The target was the UPF0250 protein MCA0107 from Methylococcus, and the binder was a nanobody.

Target sequence: MSLDALLEFPCEFPIKVFGPAEGDFAASVEAAVRLAAPELEELGVAVRASGGGRFVAVTVTFIASSQAQIEAIYQRIGTLPGVLMVL

Starting nanobody: QVQLVETGGGLVQAGGSLRLSCATSGFSVSEYPSGWYRQAPGKERELVASINRLGFPIYADSVKGRFTISRDNAKNTISLEMNSLKPDDTAVYYCNIFDIDREEPYNWGQGTQVTVSS

Predicted structure:
């Protein structure tokens, strides 16, 4: 189903990604979003421990302008090393 | 209880194709994020392809354009079609679903071996 049929753009859109607790995974997620959507003015980033500390949950929140923008962000995040799952 | 069983692996020459299947029970595949992972000897398990809650497939760079993930709600299965296989794709392949409440994959199955010869 198309996101255009589900959402009215612009809209606030959250993406949550789980990955390794070690290293700079959250910074990598933020960088991936900026590369995929350099036009974004604001990007909310929230990080918390998950899986008993073995993972972190990174939530990025942004004002999405289109389905294509959201898809580009998902794909870029999904290529990061150590991604466990993207919601 | 959630159960996941991987099948369809085997020995194949480079450039060949395989289709992996993940039989699932104890949940509906249409409701949960799911994915295929692989682990080569001496390496960590990695996410290869996934379907998120919105139904979008997401692929690792190493397999993009060659692999296709799909799910069949009627059969409660998750599949991975693998084309243009390379020796670097040799690994044990595992499917899993993401337990949203625990925020981690369910218990891993035994997986299915894929071996790609040159």
């Amino acid at each position: 189903m198309s996101l255009d049929a589900l959402l009215e753009f612009p809209c606030e859109f959250p993406i949550k990604v789980f990955g390794p607790a070690e290293g700079d995974f959250a910074a990598s997620v933020e960088a991936a979003v900026r590369l995929a959507a350099p036009e974004l003015e604001e990007l909310g980033v929230a990080v918390r421990a998950s899986g008993g500390g073995r993972f972190v949950a990174v939530t990025v929140t942004f004002i999405a302008s289109s389905q294509a923008q959201i898809e580009a962000i998902y794909q870029r995040i999904g290529t990061l090393p150590g991604v466990l799952m993207v919601l | 209880q959630v159960q996941l069983v991987e099948t369809g692996g085997g020995l194949v020459q480079a450039g060949g194709s395989l289709r992996l299947s993940c039989a699932t029970s104890g949940f509906s595949v249409s409701e949960y994020p799911s994915g295929w992972y692989r682990q080569a000897p001496g390496k960590e398990r990695e996410l290869v392809a996934s379907i998120n809650r919105l139904g979008f497939p997401i692929y690792a760079d190493s397999v993009k354009g060659r692999f296709t993930i799909s799910r069949d709600n009627a059969k409660n299965t998750i599949s991975l079609e693998m084309n243009s296989l390379k020796p670097d794709d040799t690994a044990v392949y595992y499917c899993n679903i993401f337990d949203i409440d625990r925020e981690e994959p369910y218990n891993w199955g035994q997986g299915t071996q894929v071996t790609v010869s040159s």

The site on the target spanned strand residues, including Phe13, Phe18, Arg48 and Leu84 through Leu87, and a helical face bearing Glu71, Tyr74 and Gln75. Numbering is sequential along each chain and follows no antibody scheme. All structures and binding effects described here were computed, and none was measured.

## Trial 1: Ile58→Asp

With Ile58→Asp in CDR2, the predicted affinity of the binder for the target fell sharply. Isoleucine had rested against the target's Tyr74, Gly78 and Val86, whereas aspartate kept only Tyr74. Nearby contacts also shifted, with the binder's Phe56 leaving that tyrosine. A carboxylate is costly to strip of water, and this largely nonpolar patch probably offered little in return. The starting design remained the current lead.

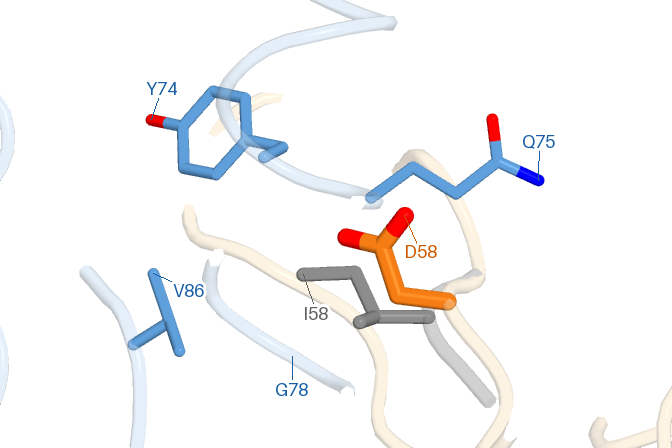
Ile58→Asp, with the old side chain in gray, the new one in orange, and target residues Tyr74, Gln75, Gly78 and Val86 in blue. In every panel, a dashed line is a polar contact in that particular model; only those that persist from model to model count as bonds in the text.

## Trial 2: Pro105→Gly

With Pro105→Gly in place, the target was predicted to be engaged far worse than by the current lead. This CDR3 proline had leaned on the target's Leu84, and glycine made no lasting contact. Besides removing a nonpolar surface, the substitution exchanged a constrained backbone for a very flexible one, which may have loosened the loop. Proline was kept.

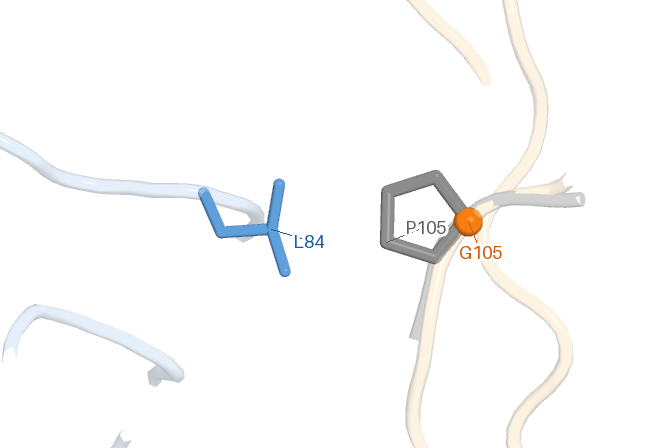
Pro105→Gly beside the target's Leu84.

## Trial 3: Pro57→Thr

Against the target, the Pro57→Thr form was predicted to perform better than the current lead. In CDR2, the proline's backbone had hydrogen-bonded to the target's Gln75, while threonine only grazed Tyr74. The gains appeared at neighboring positions: the binder's Asn52 met the target's Leu87, and its Phe56 reached the target's Phe13 and Ile70. Removing the proline ring may have let the loop settle more snugly. This variant became the current lead.

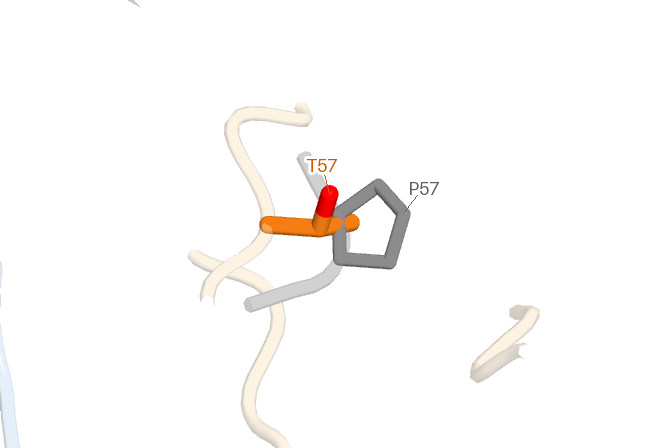
Pro57→Thr, with no target residue near enough to be drawn.

## Trial 4: Phe98→Leu

In the Phe98→Leu variant, modelled recognition of the target was poorer. The CDR3 phenylalanine had spanned the target's Phe18, Leu84, Met85 and Leu87, but leucine reached only Phe18 and Met85. A new backbone hydrogen bond from the binder's Tyr59 to the target's Gln75 did not rescue the design. The patch seemed to need the breadth of a ring as well as its hydrophobicity, and Phe98 stayed.

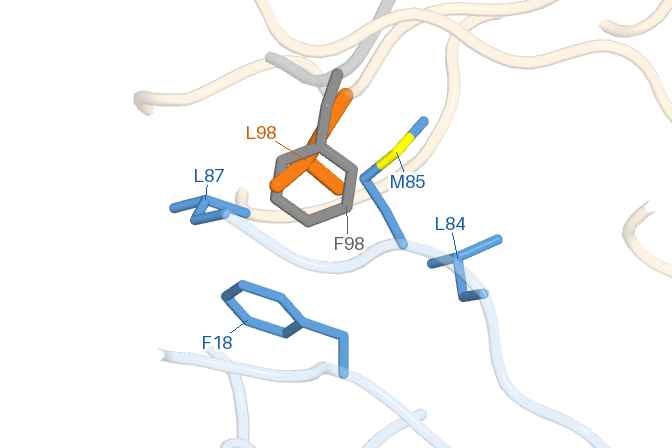
Phe98→Leu among the target's Phe18, Leu84, Met85 and Leu87.

## Trial 5: Gly35→Phe

Predicted binding by the Gly35→Phe variant trailed far behind that of the current lead. Glycine in CDR1 had only skimmed the target's Met85, and the new ring pressed against it. However, the binder's Pro33 and Ser50 both lost their hold on that methionine, and its Asp61 left the target's Thr79. The added bulk probably wedged apart surfaces that already fitted, and the substitution was dropped.

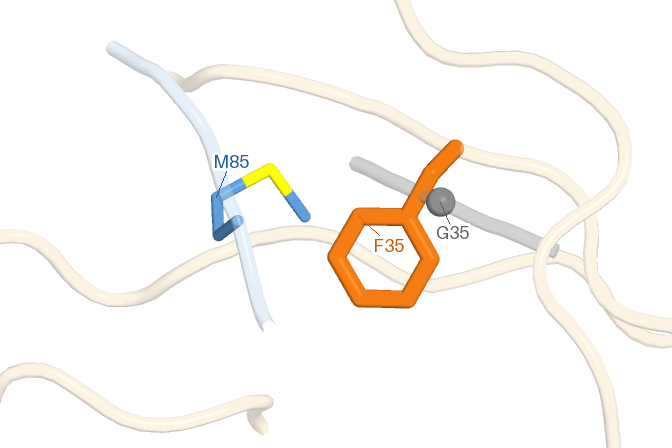
Gly35→Phe next to the target's Met85.

## Trial 6: Glu104→Thr

With Glu104→Thr in CDR3, computed affinity stayed about where it was. Glutamate had formed a salt bridge with the target's Arg54, while threonine had no stable partner. The bridge apparently contributed little, as often happens when water competes for both charges. The current lead retained Glu104.

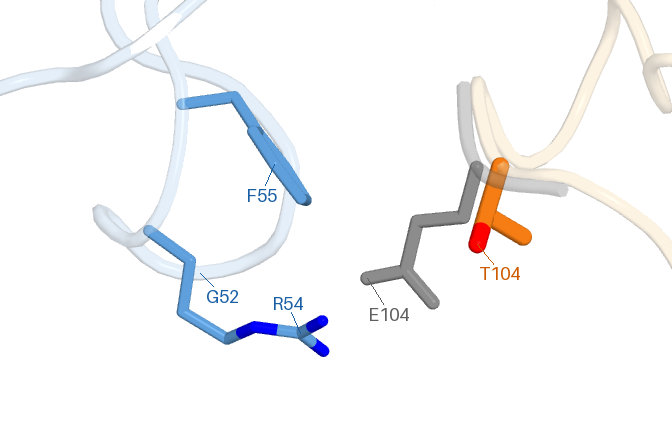
Glu104→Thr with the target's Gly52, Arg54 and Phe55.

## Trial 7: Phe56→Ser

With Phe56→Ser in place, the binder was predicted to engage the target less well than the current lead did. The CDR2 ring had nestled among the target's Leu3, Phe13, Ile70, Glu71 and Tyr74, of which serine merely brushed Tyr74. The binder's Asn52 and Leu54 also lost contact with the target's Leu87 and Phe13, respectively. A small polar side chain presumably left this mostly hydrophobic pocket unfilled. Phenylalanine was retained.

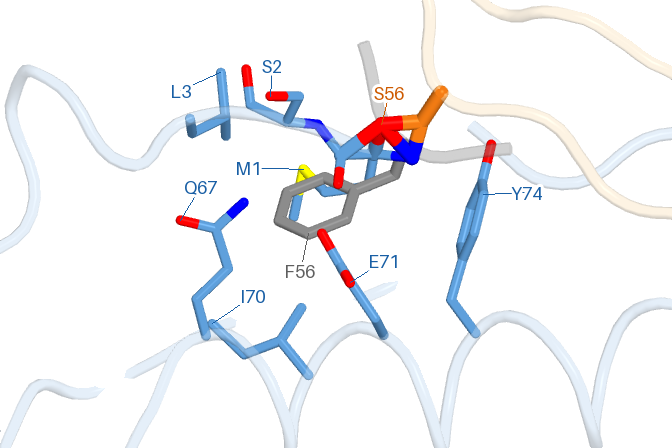
Phe56→Ser with target residues including Leu3, Ile70, Glu71 and Tyr74.

## Trial 8: Ile58→Ser

The Ile58→Ser form outperformed the current lead in predicted binding. Isoleucine's packing on the target's Tyr74, Gly78 and Val86 gave way to light contact with those residues and Gln75, while the binder's framework Leu47 gained contact with the target's Met85.

The local contacts alone did not explain the gain, though a smaller residue may have let the framework approach more closely. Since aspartate had fared badly here in the starting design, the position seemed to suit a small polar side chain provided it was uncharged. The variant carrying Thr57 and Ser58 became the current lead.

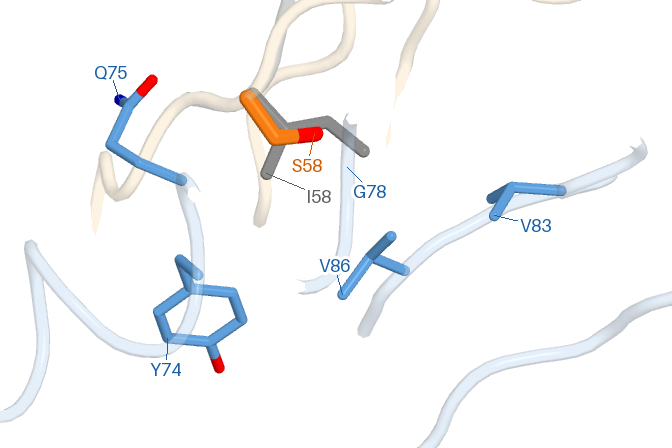
Ile58→Ser facing the target's Tyr74, Gln75, Gly78, Val83 and Val86.

## Trial 9: Thr57→Ile

In the Thr57→Ile variant, predicted recognition of the target was poorer. In the current lead, the backbone of Thr57 hydrogen-bonded to the target's Gln75, as proline's once had. Isoleucine made only glancing contact, although the binder's Tyr59 and Lys64 picked up contacts with that glutamine. Both side chains are branched near the backbone, so the extra bulk or the missing hydroxyl may have shifted the loop. Thr57 was carried forward.

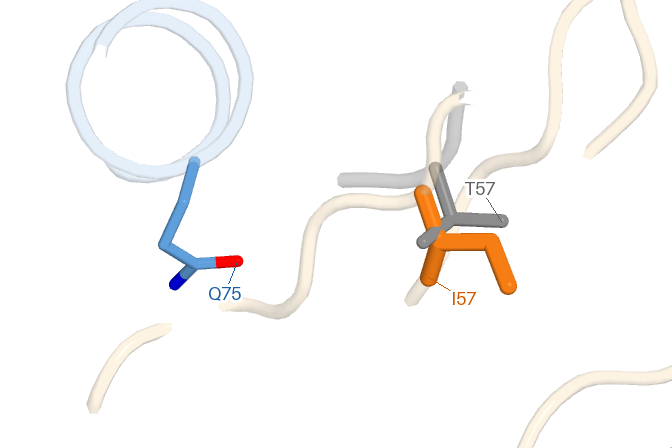
Thr57→Ile near the target's Gln75.

## Trial 10: Asn52→Thr

Computed binding by the Asn52→Thr variant resembled that of the current lead. This CDR2 asparagine had hydrogen-bonded to the target's Tyr74 and lain against Leu87. Threonine gave up the hydrogen bond but packed against both residues, suggesting that modest nonpolar contact could stand in for the polar one. The current lead was unchanged.

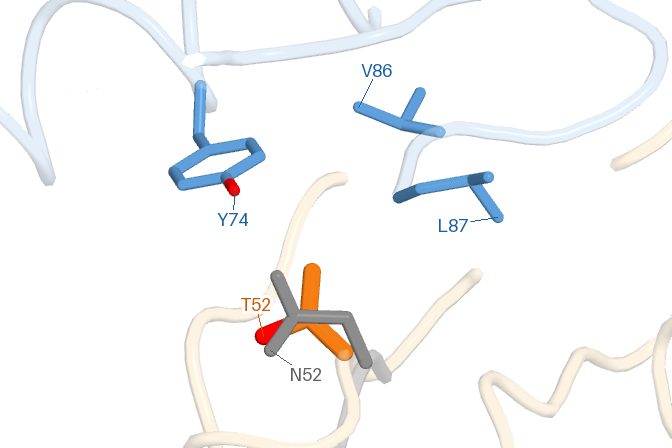
Asn52→Thr with the target's Tyr74, Val86 and Leu87.

## Trial 11: Phe56→Ser alongside Ser58

With Phe56→Ser, now made in the design carrying Ser58, predicted affinity fell steeply. Serine kept contact with the target's Tyr74 but lost Leu3, Phe13, Ile70 and Glu71. The binder's Asn52 lost its hydrogen bond to that tyrosine, and its Leu54 moved from the target's Phe13 to Leu3. The penalty was larger than in trial 7, perhaps because the loop relied more on the ring once Ile58 was gone. The substitution was again set aside.

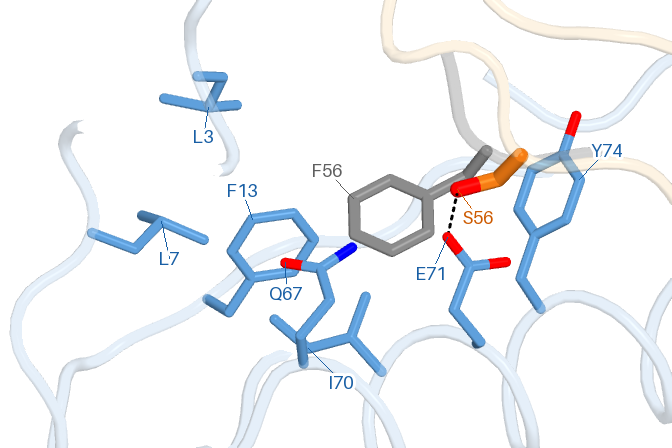
Phe56→Ser with target residues including Leu3, Phe13, Ile70, Glu71 and Tyr74.

## Trial 12: Glu103→Gln

With Glu103→Gln in CDR3, modelled engagement of the target was worse than for the current lead. Glutamate had lain against the target's Phe18, formed a salt bridge with Arg48 and hydrogen-bonded to the target's Ser50. Glutamine kept the Phe18 contact and made a backbone hydrogen bond to that serine, but the salt bridge disappeared. Because the two side chains are nearly the same size, the lost charge was the likely cause. Glu103 stayed.

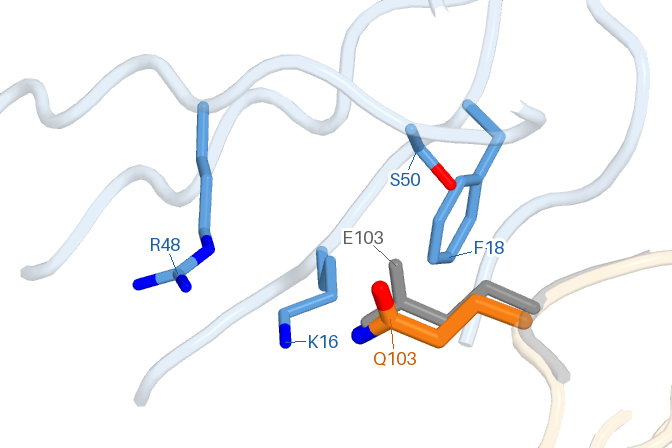
Glu103→Gln among the target's Lys16, Phe18, Arg48 and Ser50.

## Trial 13: Arg53→Phe

Against the target, the Arg53→Phe form was predicted to perform worse than the current lead. Neither residue at this CDR2 position made a persistent contact with the target, so the contacts did not explain the result. An effect on loop shape or longer-range electrostatics was possible. Arginine was kept.

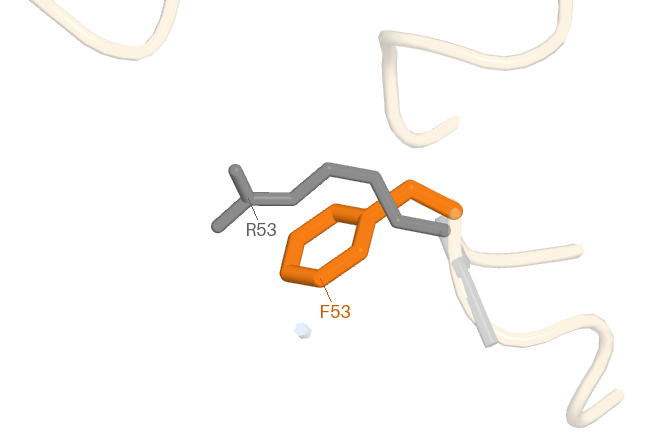
Arg53→Phe, with no target residue close enough to appear.

## Trial 14: Glu103→Asn

In the Glu103→Asn variant, computed recognition of the target was far poorer. Asparagine still touched the target's Phe18, but it made neither the salt bridge to Arg48 nor a hydrogen bond to the target's Ser50. It is neutral like glutamine but shorter, so the heavier penalty suggested that reach mattered as well as charge. The current lead kept its glutamate.

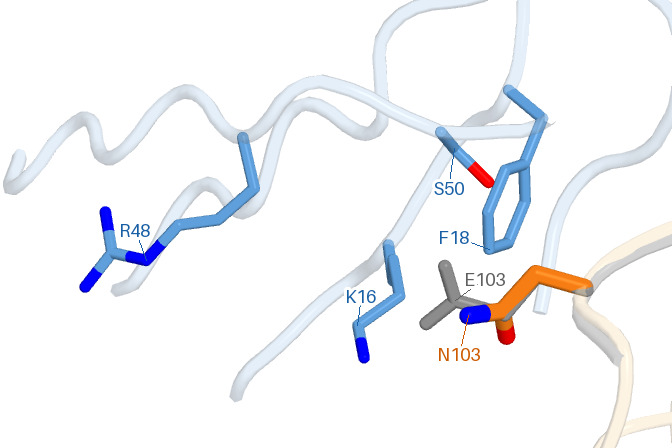
Glu103→Asn with the target's Lys16, Phe18, Arg48 and Ser50.

## Trial 15: Phe56→Asp

Predicted binding by the Phe56→Asp variant lagged far behind that of the current lead. Of the ring's packing partners on the target, aspartate kept only Tyr74, and it placed a negative charge close to Glu71. Lost hydrophobic contact and charge repulsion probably acted together. A new salt bridge between the binder's Glu103 and the target's Lys16 did not make up the difference, and the substitution was dropped.

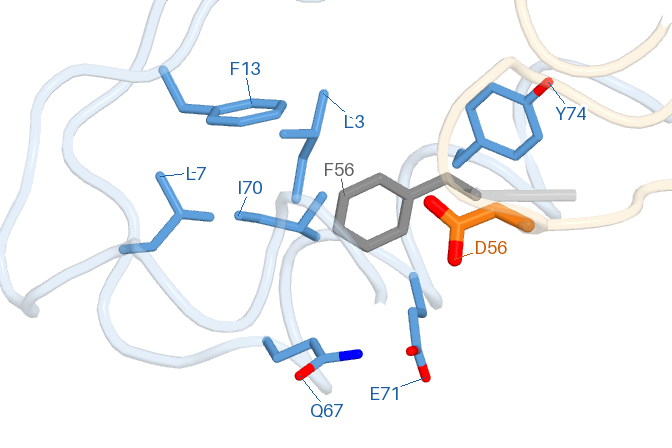
Phe56→Asp with target residues including Leu3, Phe13, Ile70, Glu71 and Tyr74.

## Trial 16: Tyr59→Gln

With Tyr59→Gln in CDR2, the binder's predicted affinity was essentially unchanged. Both residues only skirted the target's Gln75, Gly78 and Thr79. The binder's Asn52 gained packing on the target's Tyr74, and its Thr57 a hydrogen bond to the target's Gln75, without clear benefit. This peripheral position did not appear to need an aromatic ring. The current lead retained Tyr59.

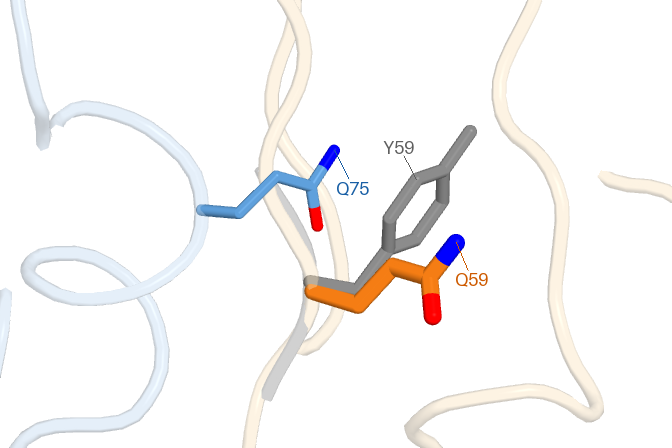
Tyr59→Gln beside the target's Gln75.

## The resulting design

The best design overall carried Pro57→Thr and Ile58→Ser. It was predicted to bind far better than the starting nanobody, and its interface was modelled with confidence.

Final nanobody: QVQLVETGGGLVQAGGSLRLSCATSGFSVSEYPSGWYRQAPGKERELVASINRLGFTSYADSVKGRFTISRDNAKNTISLEMNSLKPDDTAVYYCNIFDIDREEPYNWGQGTQVTVSS

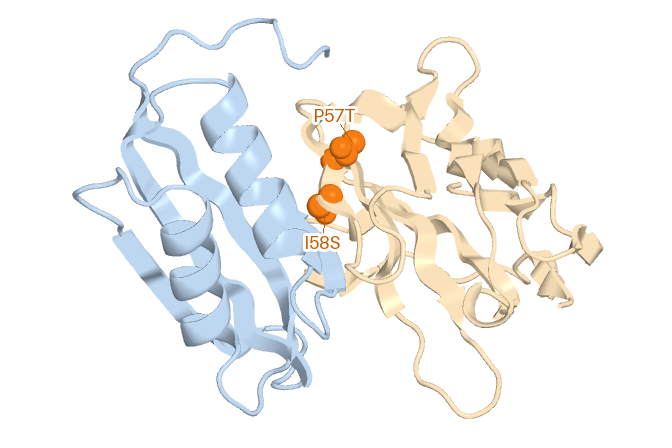
The final complex, with the target in pale blue, the binder in pale orange and the side chains of Pro57→Thr and Ile58→Ser as orange spheres.

## What the predictions favored

The predictions favored aromatic anchors at binder positions 56 and 98. Phe56 sat among the target's Leu3, Phe13, Ile70 and Tyr74, and Phe98 covered its Phe18, Leu84, Met85 and Leu87. They also favored a long, acidic side chain at binder position 103, able to reach the target's Arg48 and Ser50, and proline at 105 against the target's Leu84. In CDR2, small, neutral hydroxyl side chains did best at 57 and 58, possibly by letting neighboring residues fit more closely. Binder positions 52, 59 and 104 each tolerated the one substitution tried.

The changes to avoid in the binder, on these predictions, were shrinking either aromatic anchor, placing aspartate at 56 or 58, and neutralizing Glu103, especially with a shorter side chain. Also disfavored were a bulky ring at 35, isoleucine at 57, glycine at 105 and, for reasons that remained unclear, phenylalanine at 53.